The target is a YbaK/EbsC family protein from Peptococcus simiae: MFVSDPVTSPPTGPLTPVQERIYALLEELEMPYQRVACEAAIRMEDCAAIEDRLATKIVKSLLLTNRQETAYYLYVLPGEAPYKASAFSQALGVARAQFAKASALQSLLGTDVGGTTILSAVWPAAREVQLVIDQACLAAPTLGCTDGTPTGYLKIASQDLLNLYLPACGRQVTLI

The starting design is a 65-residue minibinder: GVTEEELRARIREVVREVAAAEGVTSEADLQKAEQFVFNVAEYRGLGPNDPKYVKPSRIRLRFLQ

The site includes target Glu28, Leu29 and Glu30, where a helix runs into a loop, and a helical stretch from Gln159 to Cys169, followed by Gly170. It offers acidic side chains beside nonpolar ones such as Leu164, Pro167 and Ala168. The binder meets it with Phe36, Val40, Tyr43 and Arg44 on helix 2, and Lys55, Arg58, Arg60, Arg62 and Phe63 on helix 3. All structures and binding changes here come from a predictive model, not from laboratory measurement.

## Position 44

What does Arg44Phe, on binder helix 2, do?

It is predicted to bind far worse than the starting design. Arg44 hydrogen-bonds to the backbone of target Leu29 and rests against Leu164, whereas the mutant cannot be placed reliably. A phenyl ring cannot donate that bond, which probably contributes.

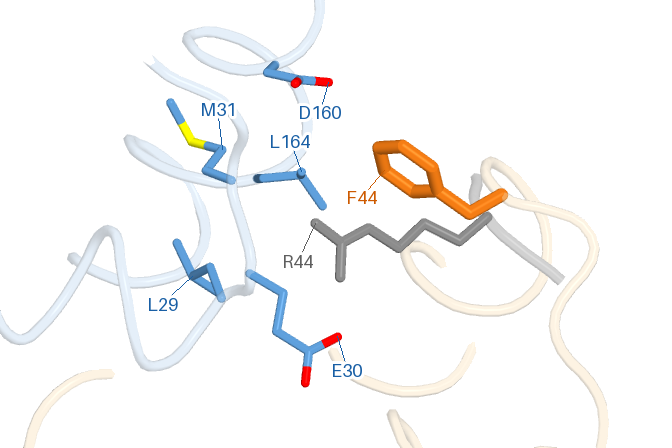
Arg44Phe is overlaid on the earlier pose near target Leu29 and Leu164, with the old side chain gray, the new one orange and target residues blue. These views use one predicted model apiece and draw its polar contacts as dashes; the description keeps to bonds found in a majority of the models.

## Positions 36 and 43

How do Phe36Trp and Tyr43Thr fare on helix 2?

They are expected to hurt greatly. Phe36 lies against target Pro167 and Ala168, while Tyr43 touches Gln159, Asn163 and Leu164 and hydrogen-bonds to Asp160. No dependable pose remains. Tryptophan may be too bulky or threonine too short, but their effects cannot be separated.

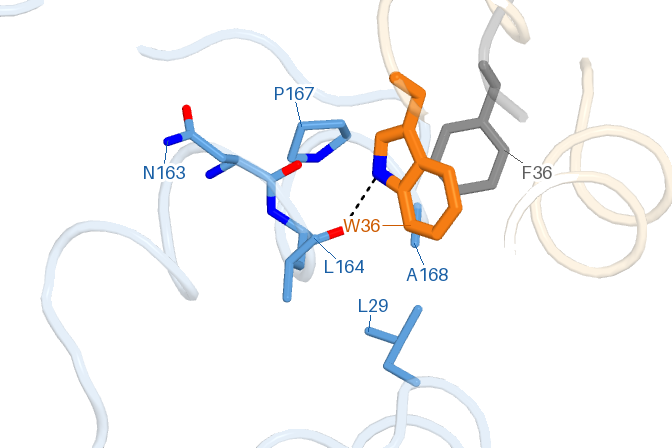
Phe36Trp is shown with target Leu164, Pro167 and Ala168.

## Positions 36 and 60

What about Phe36Leu with Arg60Phe on helix 3?

Predicted affinity decreases. In the starting design, Phe36 covers target Pro167 and Ala168, and Arg60 leans on Glu28; the mutant's placement is uncertain. Less nonpolar surface at 36 or a lost positive charge at 60 could be responsible.

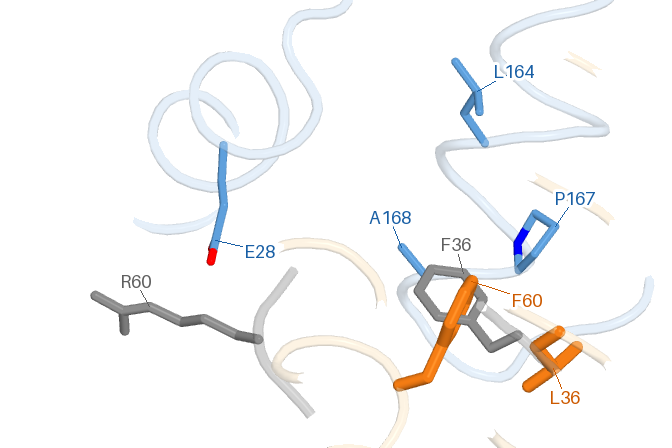
Phe36Leu and Arg60Phe appear with target Glu28, Pro167 and Ala168.

## Positions 44 and 63

What follows from Arg44Trp and Phe63Val?

The pair is computed to be highly unfavorable. Arg44 bonds to the backbone of target Leu29 and Phe63 meets Gly170, but the mutant finds no convincing fit. A rigid indole may not reproduce arginine's reach, and valine offers much less surface than phenylalanine.

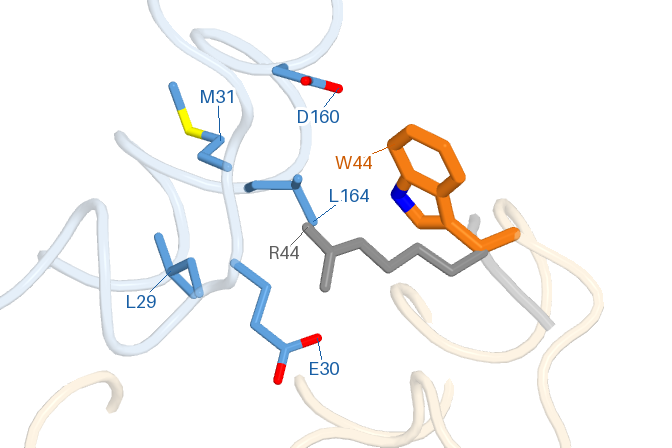
Arg44Trp is overlaid on the earlier pose beside target Leu29, Glu30 and Leu164.

## Position 31

Does Gln31Arg, on binder helix 2, matter?

It is predicted to bind far better and becomes the incumbent, the design on which the next mutant is built. Neither side chain touches the target steadily. However, the pose shifts: binder Ile59 now meets target Glu28 and Leu29, and binder Phe63 reaches target Leu25. This added packing by helix 3 may explain the gain, though how the arginine brings it about is unclear.

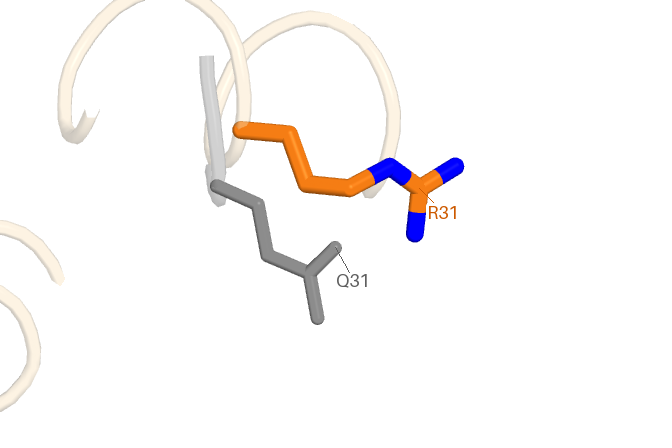
Gln31Arg is shown with no target residue close enough to draw.

## Positions 4, 54 and 57

How does Glu4Lys on helix 1 combine with Val54Ala and Ser57Thr on helix 3?

The mutant is superior by the score, and all three substitutions carry forward. None of these positions has a lasting target contact before or after. Elsewhere, binder Tyr43, Lys55 and Phe63 gain packing against target Asp160, Glu28 and Ala168, respectively. The benefit seems indirect and cannot be assigned to one substitution.

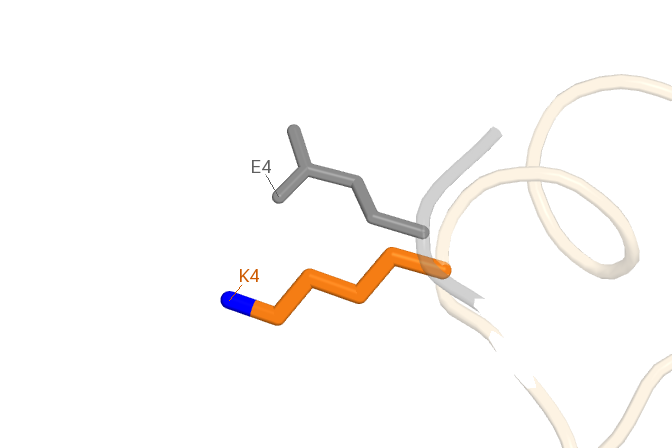
Glu4Lys is shown without any nearby target residue.

## Positions 43 and 65

What happens with Tyr43Glu and, at the binder's end, Gln65Phe?

Predicted affinity decreases sharply. Tyr43 fits against target Gln159, Asp160, Asn163 and Leu164 and bonds to both the backbone and side chain of Asp160, while Gln65 only grazes target Arg127. The mutant has no trustworthy pose. Trading a ring for a negative charge beside Asp160 is the likelier cause, though it is not tested alone.

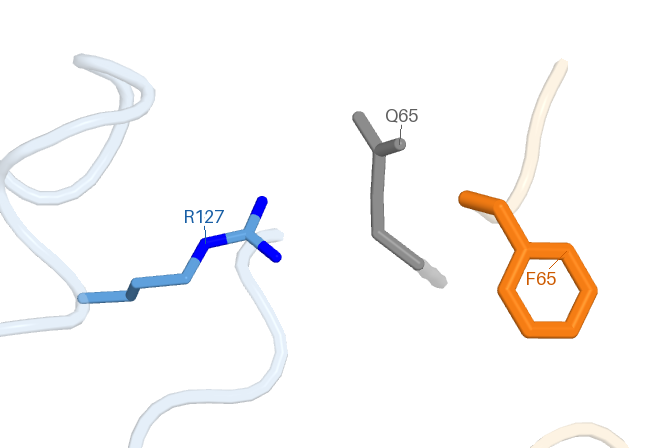
Gln65Phe is overlaid on the earlier pose near target Arg127.

## Positions 25 and 51

What do Thr25Phe, in a binder loop, and Pro51Glu, on helix 3, bring?

They are expected to help, and both join the incumbent. Neither position engages the target consistently in either design, so the contacts leave this gain unexplained.

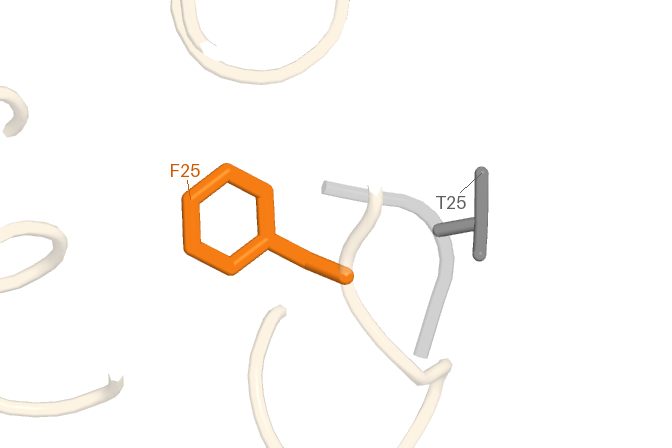
Thr25Phe appears with no target residue in drawing range.

## Positions 12 and 33

Do Arg12Lys on helix 1 and Ala33Val on helix 2 make a difference?

Predicted affinity is about the same, so the incumbent stays. Both positions lack steady target contacts before and after. Binder Arg60 gains a hydrogen bond to the backbone of target Pro167, showing that an extra modelled bond need not bring an advantage.

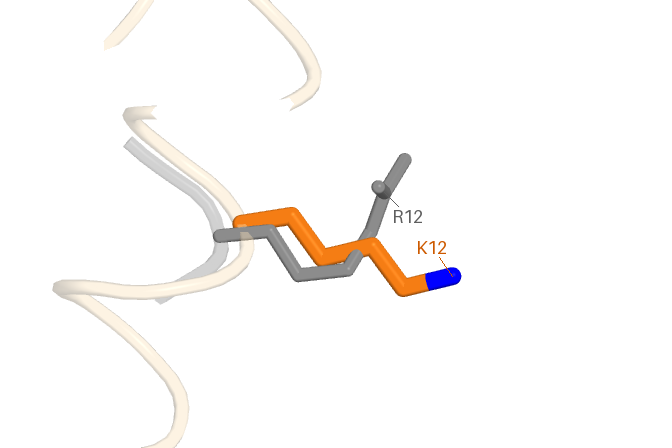
Arg12Lys is drawn with no target residue nearby.

## Positions 43 and 44

What is the effect of Tyr43Phe with Arg44Ser?

The mutant is far inferior by the score. In the incumbent, Tyr43 hydrogen-bonds to target Asp160 and the backbone of Gln159 and Asp160, and Arg44 to the backbone of Leu29 and Glu30. The mutant cannot be positioned with confidence. Phenylalanine keeps the ring but lacks the hydroxyl, and serine is much shorter than arginine, so lost hydrogen bonds are a plausible cause.

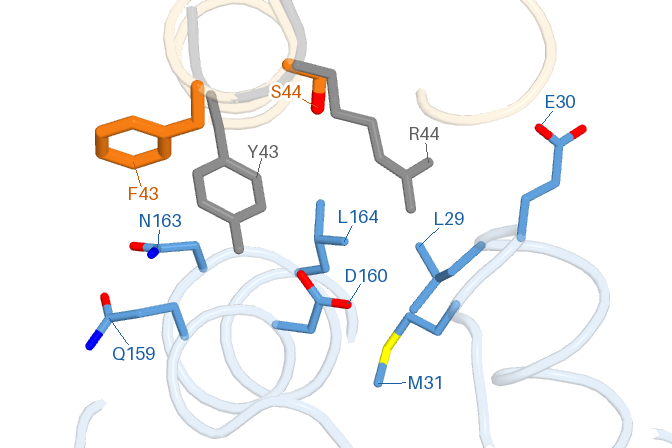
Tyr43Phe and Arg44Ser are overlaid on the earlier pose with target Leu29, Glu30, Gln159 and Asp160.

## Positions 55 and 60

How does helix 3 take Lys55Ala and Arg60Asn?

They are computed to be strongly unfavorable. Lys55 lies along target Glu28 and forms a salt bridge with Glu30; alanine does neither. Position 60 exchanges packing against target Ala168 for a hydrogen bond to its backbone, and binder Tyr43 loses its bond to the backbone of target Gln159. The new bond apparently cannot offset these losses.

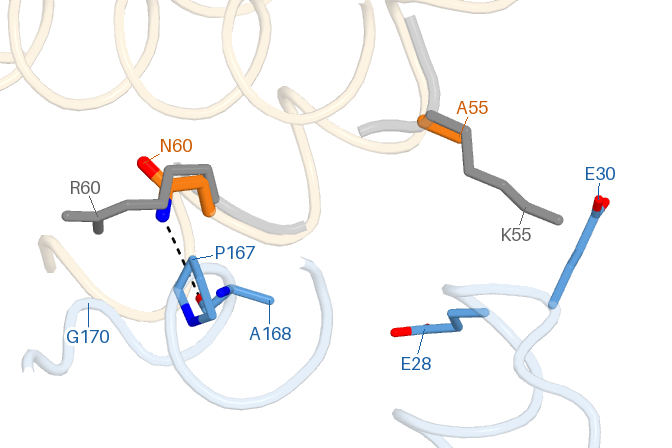
Lys55Ala and Arg60Asn appear with target Glu28, Glu30 and Ala168.

## Positions 36 and 59

What comes of Phe36Met with Ile59Glu?

This mutant is predicted to bind far worse. Phe36 sits over target Pro167 and Ala168, and Ile59 against Glu28 and Leu29; afterwards no reliable arrangement emerges. Glutamate would put a negative charge beside an acid and a leucine, while flexible methionine lacks the flat ring. Either could disrupt the fit.

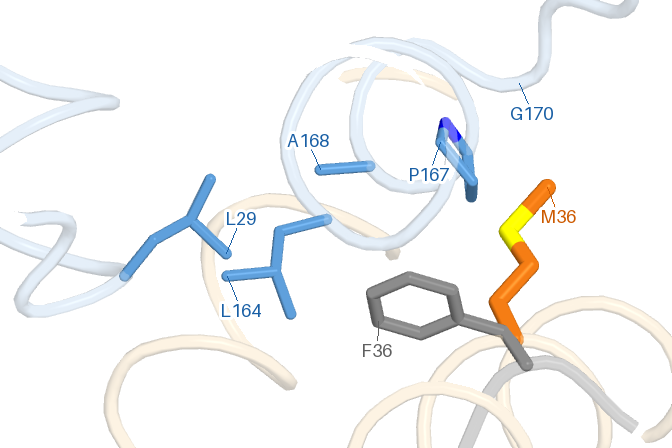
Phe36Met is shown near target Leu164, Pro167 and Ala168.

## Positions 44 and 55

How do Arg44Lys and Lys55Glu compare with the incumbent?

They are expected to hurt. Lys44 keeps the contact with target Leu164 and the bond to the Leu29 backbone, but not the bond to Glu30. Glu55 gives up the salt bridge with target Glu30 and sits near the like-charged Glu28, where repulsion is likely. Binder Phe63 also loses a backbone hydrogen bond to target Arg127.

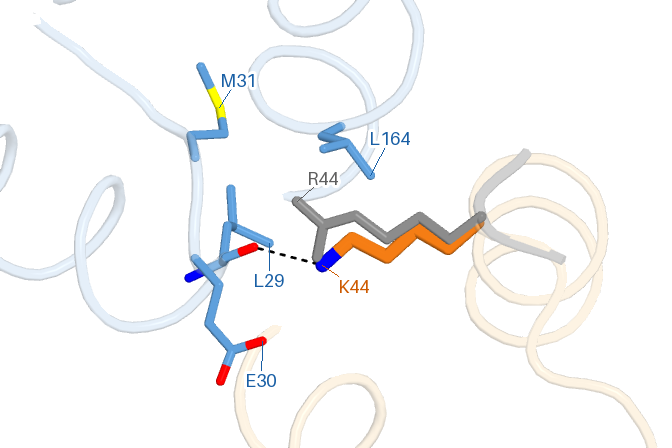
Arg44Lys is shown with target Leu29, Glu30 and Leu164.

## Positions 36, 44 and 63

What if Phe36Val, Arg44His and Phe63Tyr come together?

Predicted affinity decreases steeply. In the incumbent, Phe36 covers target Pro167 and Ala168, Arg44 bonds to Leu29 and Glu30, and Phe63 nestles among Leu25, Val122, Ala168 and Cys169. The mutant's pose is unresolved. Valine and histidine may fall short of their partners, and tyrosine's hydroxyl may suit the nonpolar pocket poorly.

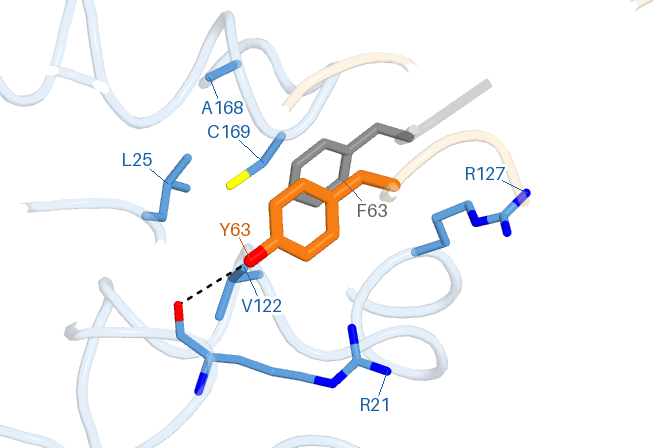
Phe63Tyr appears among target Leu25, Val122, Arg127, Ala168 and Cys169.

## Positions 28 and 56

Where do Ala28Glu on binder helix 2 and Pro56Leu on helix 3 lead?

The pair is computed to be favorable and is carried forward. Binder position 28 makes no stable contact either way, while Leu56 brushes target Leu29, which proline did not steadily reach. Binder Lys52 gains a salt bridge with target Glu30, although Phe63 loses its backbone bond to target Arg127. Removing proline may let helix 3 settle differently, but neither substitution is isolated.

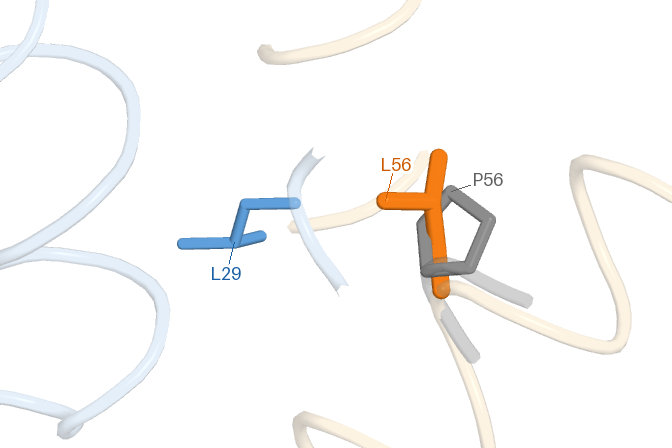
Pro56Leu is shown beside target Leu29.

## Positions 44 and 52

What results from Arg44Ile with Lys52Leu?

They are expected to hurt badly. Arg44's bonds to the backbone of target Leu29 and Glu30 disappear, as do its contact with Leu164 and Lys52's salt bridge with Glu30. Neither replacement holds a target contact, and binder Ile59 parts from target Leu29. Nonpolar side chains seem a poor match for this polar edge of the site.

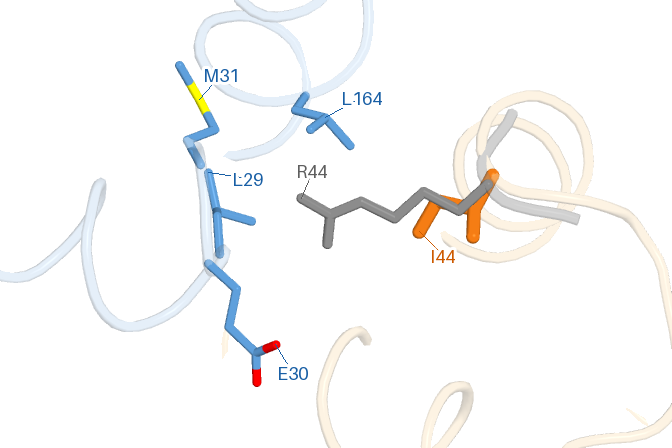
Arg44Ile appears with target Leu29, Glu30 and Leu164.

## Position 62

What does Arg62Lys on helix 3 change?

It is predicted to bind about equally well, and the incumbent is retained. Both side chains form a salt bridge with target Glu28, suggesting that either positive group serves here.

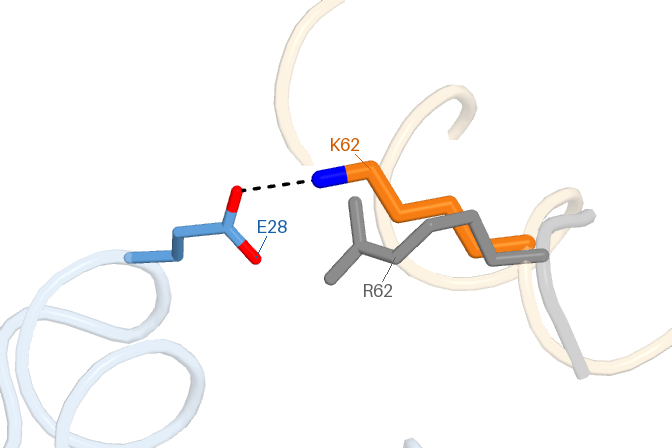
Arg62Lys is shown with target Glu28.

## The resulting design

The best design overall is: GVTKEELRARIREVVREVAAAEGVFSEEDLRKAEQFVFNVAEYRGLGPNDEKYAKLTRIRLRFLQ

It carries Glu4Lys, Thr25Phe, Ala28Glu, Gln31Arg, Pro51Glu, Val54Ala, Pro56Leu and Ser57Thr, and is predicted to bind far better than the start, with a confidently modelled interface.

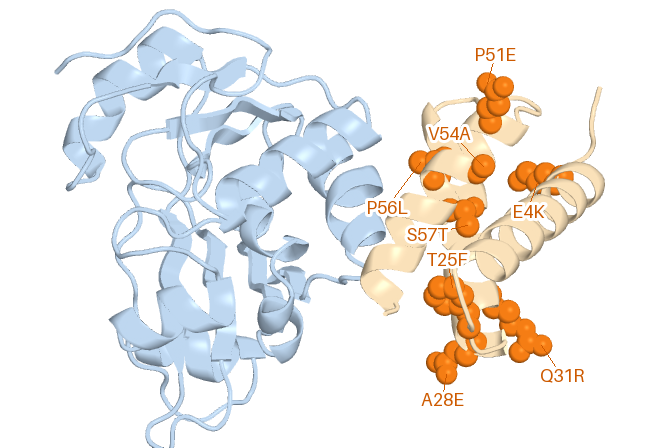
The final complex shows the target in pale blue and the binder in pale orange, with side chains that differ from the start as orange spheres.

## What does this target want from a binder?

On helix 2, the predictions favor phenylalanine at 36 over target Pro167 and Ala168, tyrosine at 43 to pack and hydrogen-bond around Gln159 and Asp160, and arginine at 44 to reach the backbone of Leu29 and Glu30. Binder Val40, never varied, adds nonpolar contact with target Leu164.

On helix 3, they favor positive charges facing the target's acids: Lys52 and Lys55 at Glu30, and arginine or lysine at 62 for Glu28. Nonpolar Ile59 lies against target Glu28 and Leu29, and Phe63 against Val122, Ala168 and Cys169, while binder Arg60 also rests on Ala168.

The predictions argue against acids at binder positions 43, 55 and 59, against replacing Arg44 or the interface's aromatic rings, and against removing the salt bridges to target Glu30. Most of this evidence comes from combined substitutions, so individual preferences remain inferences. Every computed gain comes from changing positions without a steady target contact, which favors preserving the central side chains and varying the scaffold around them.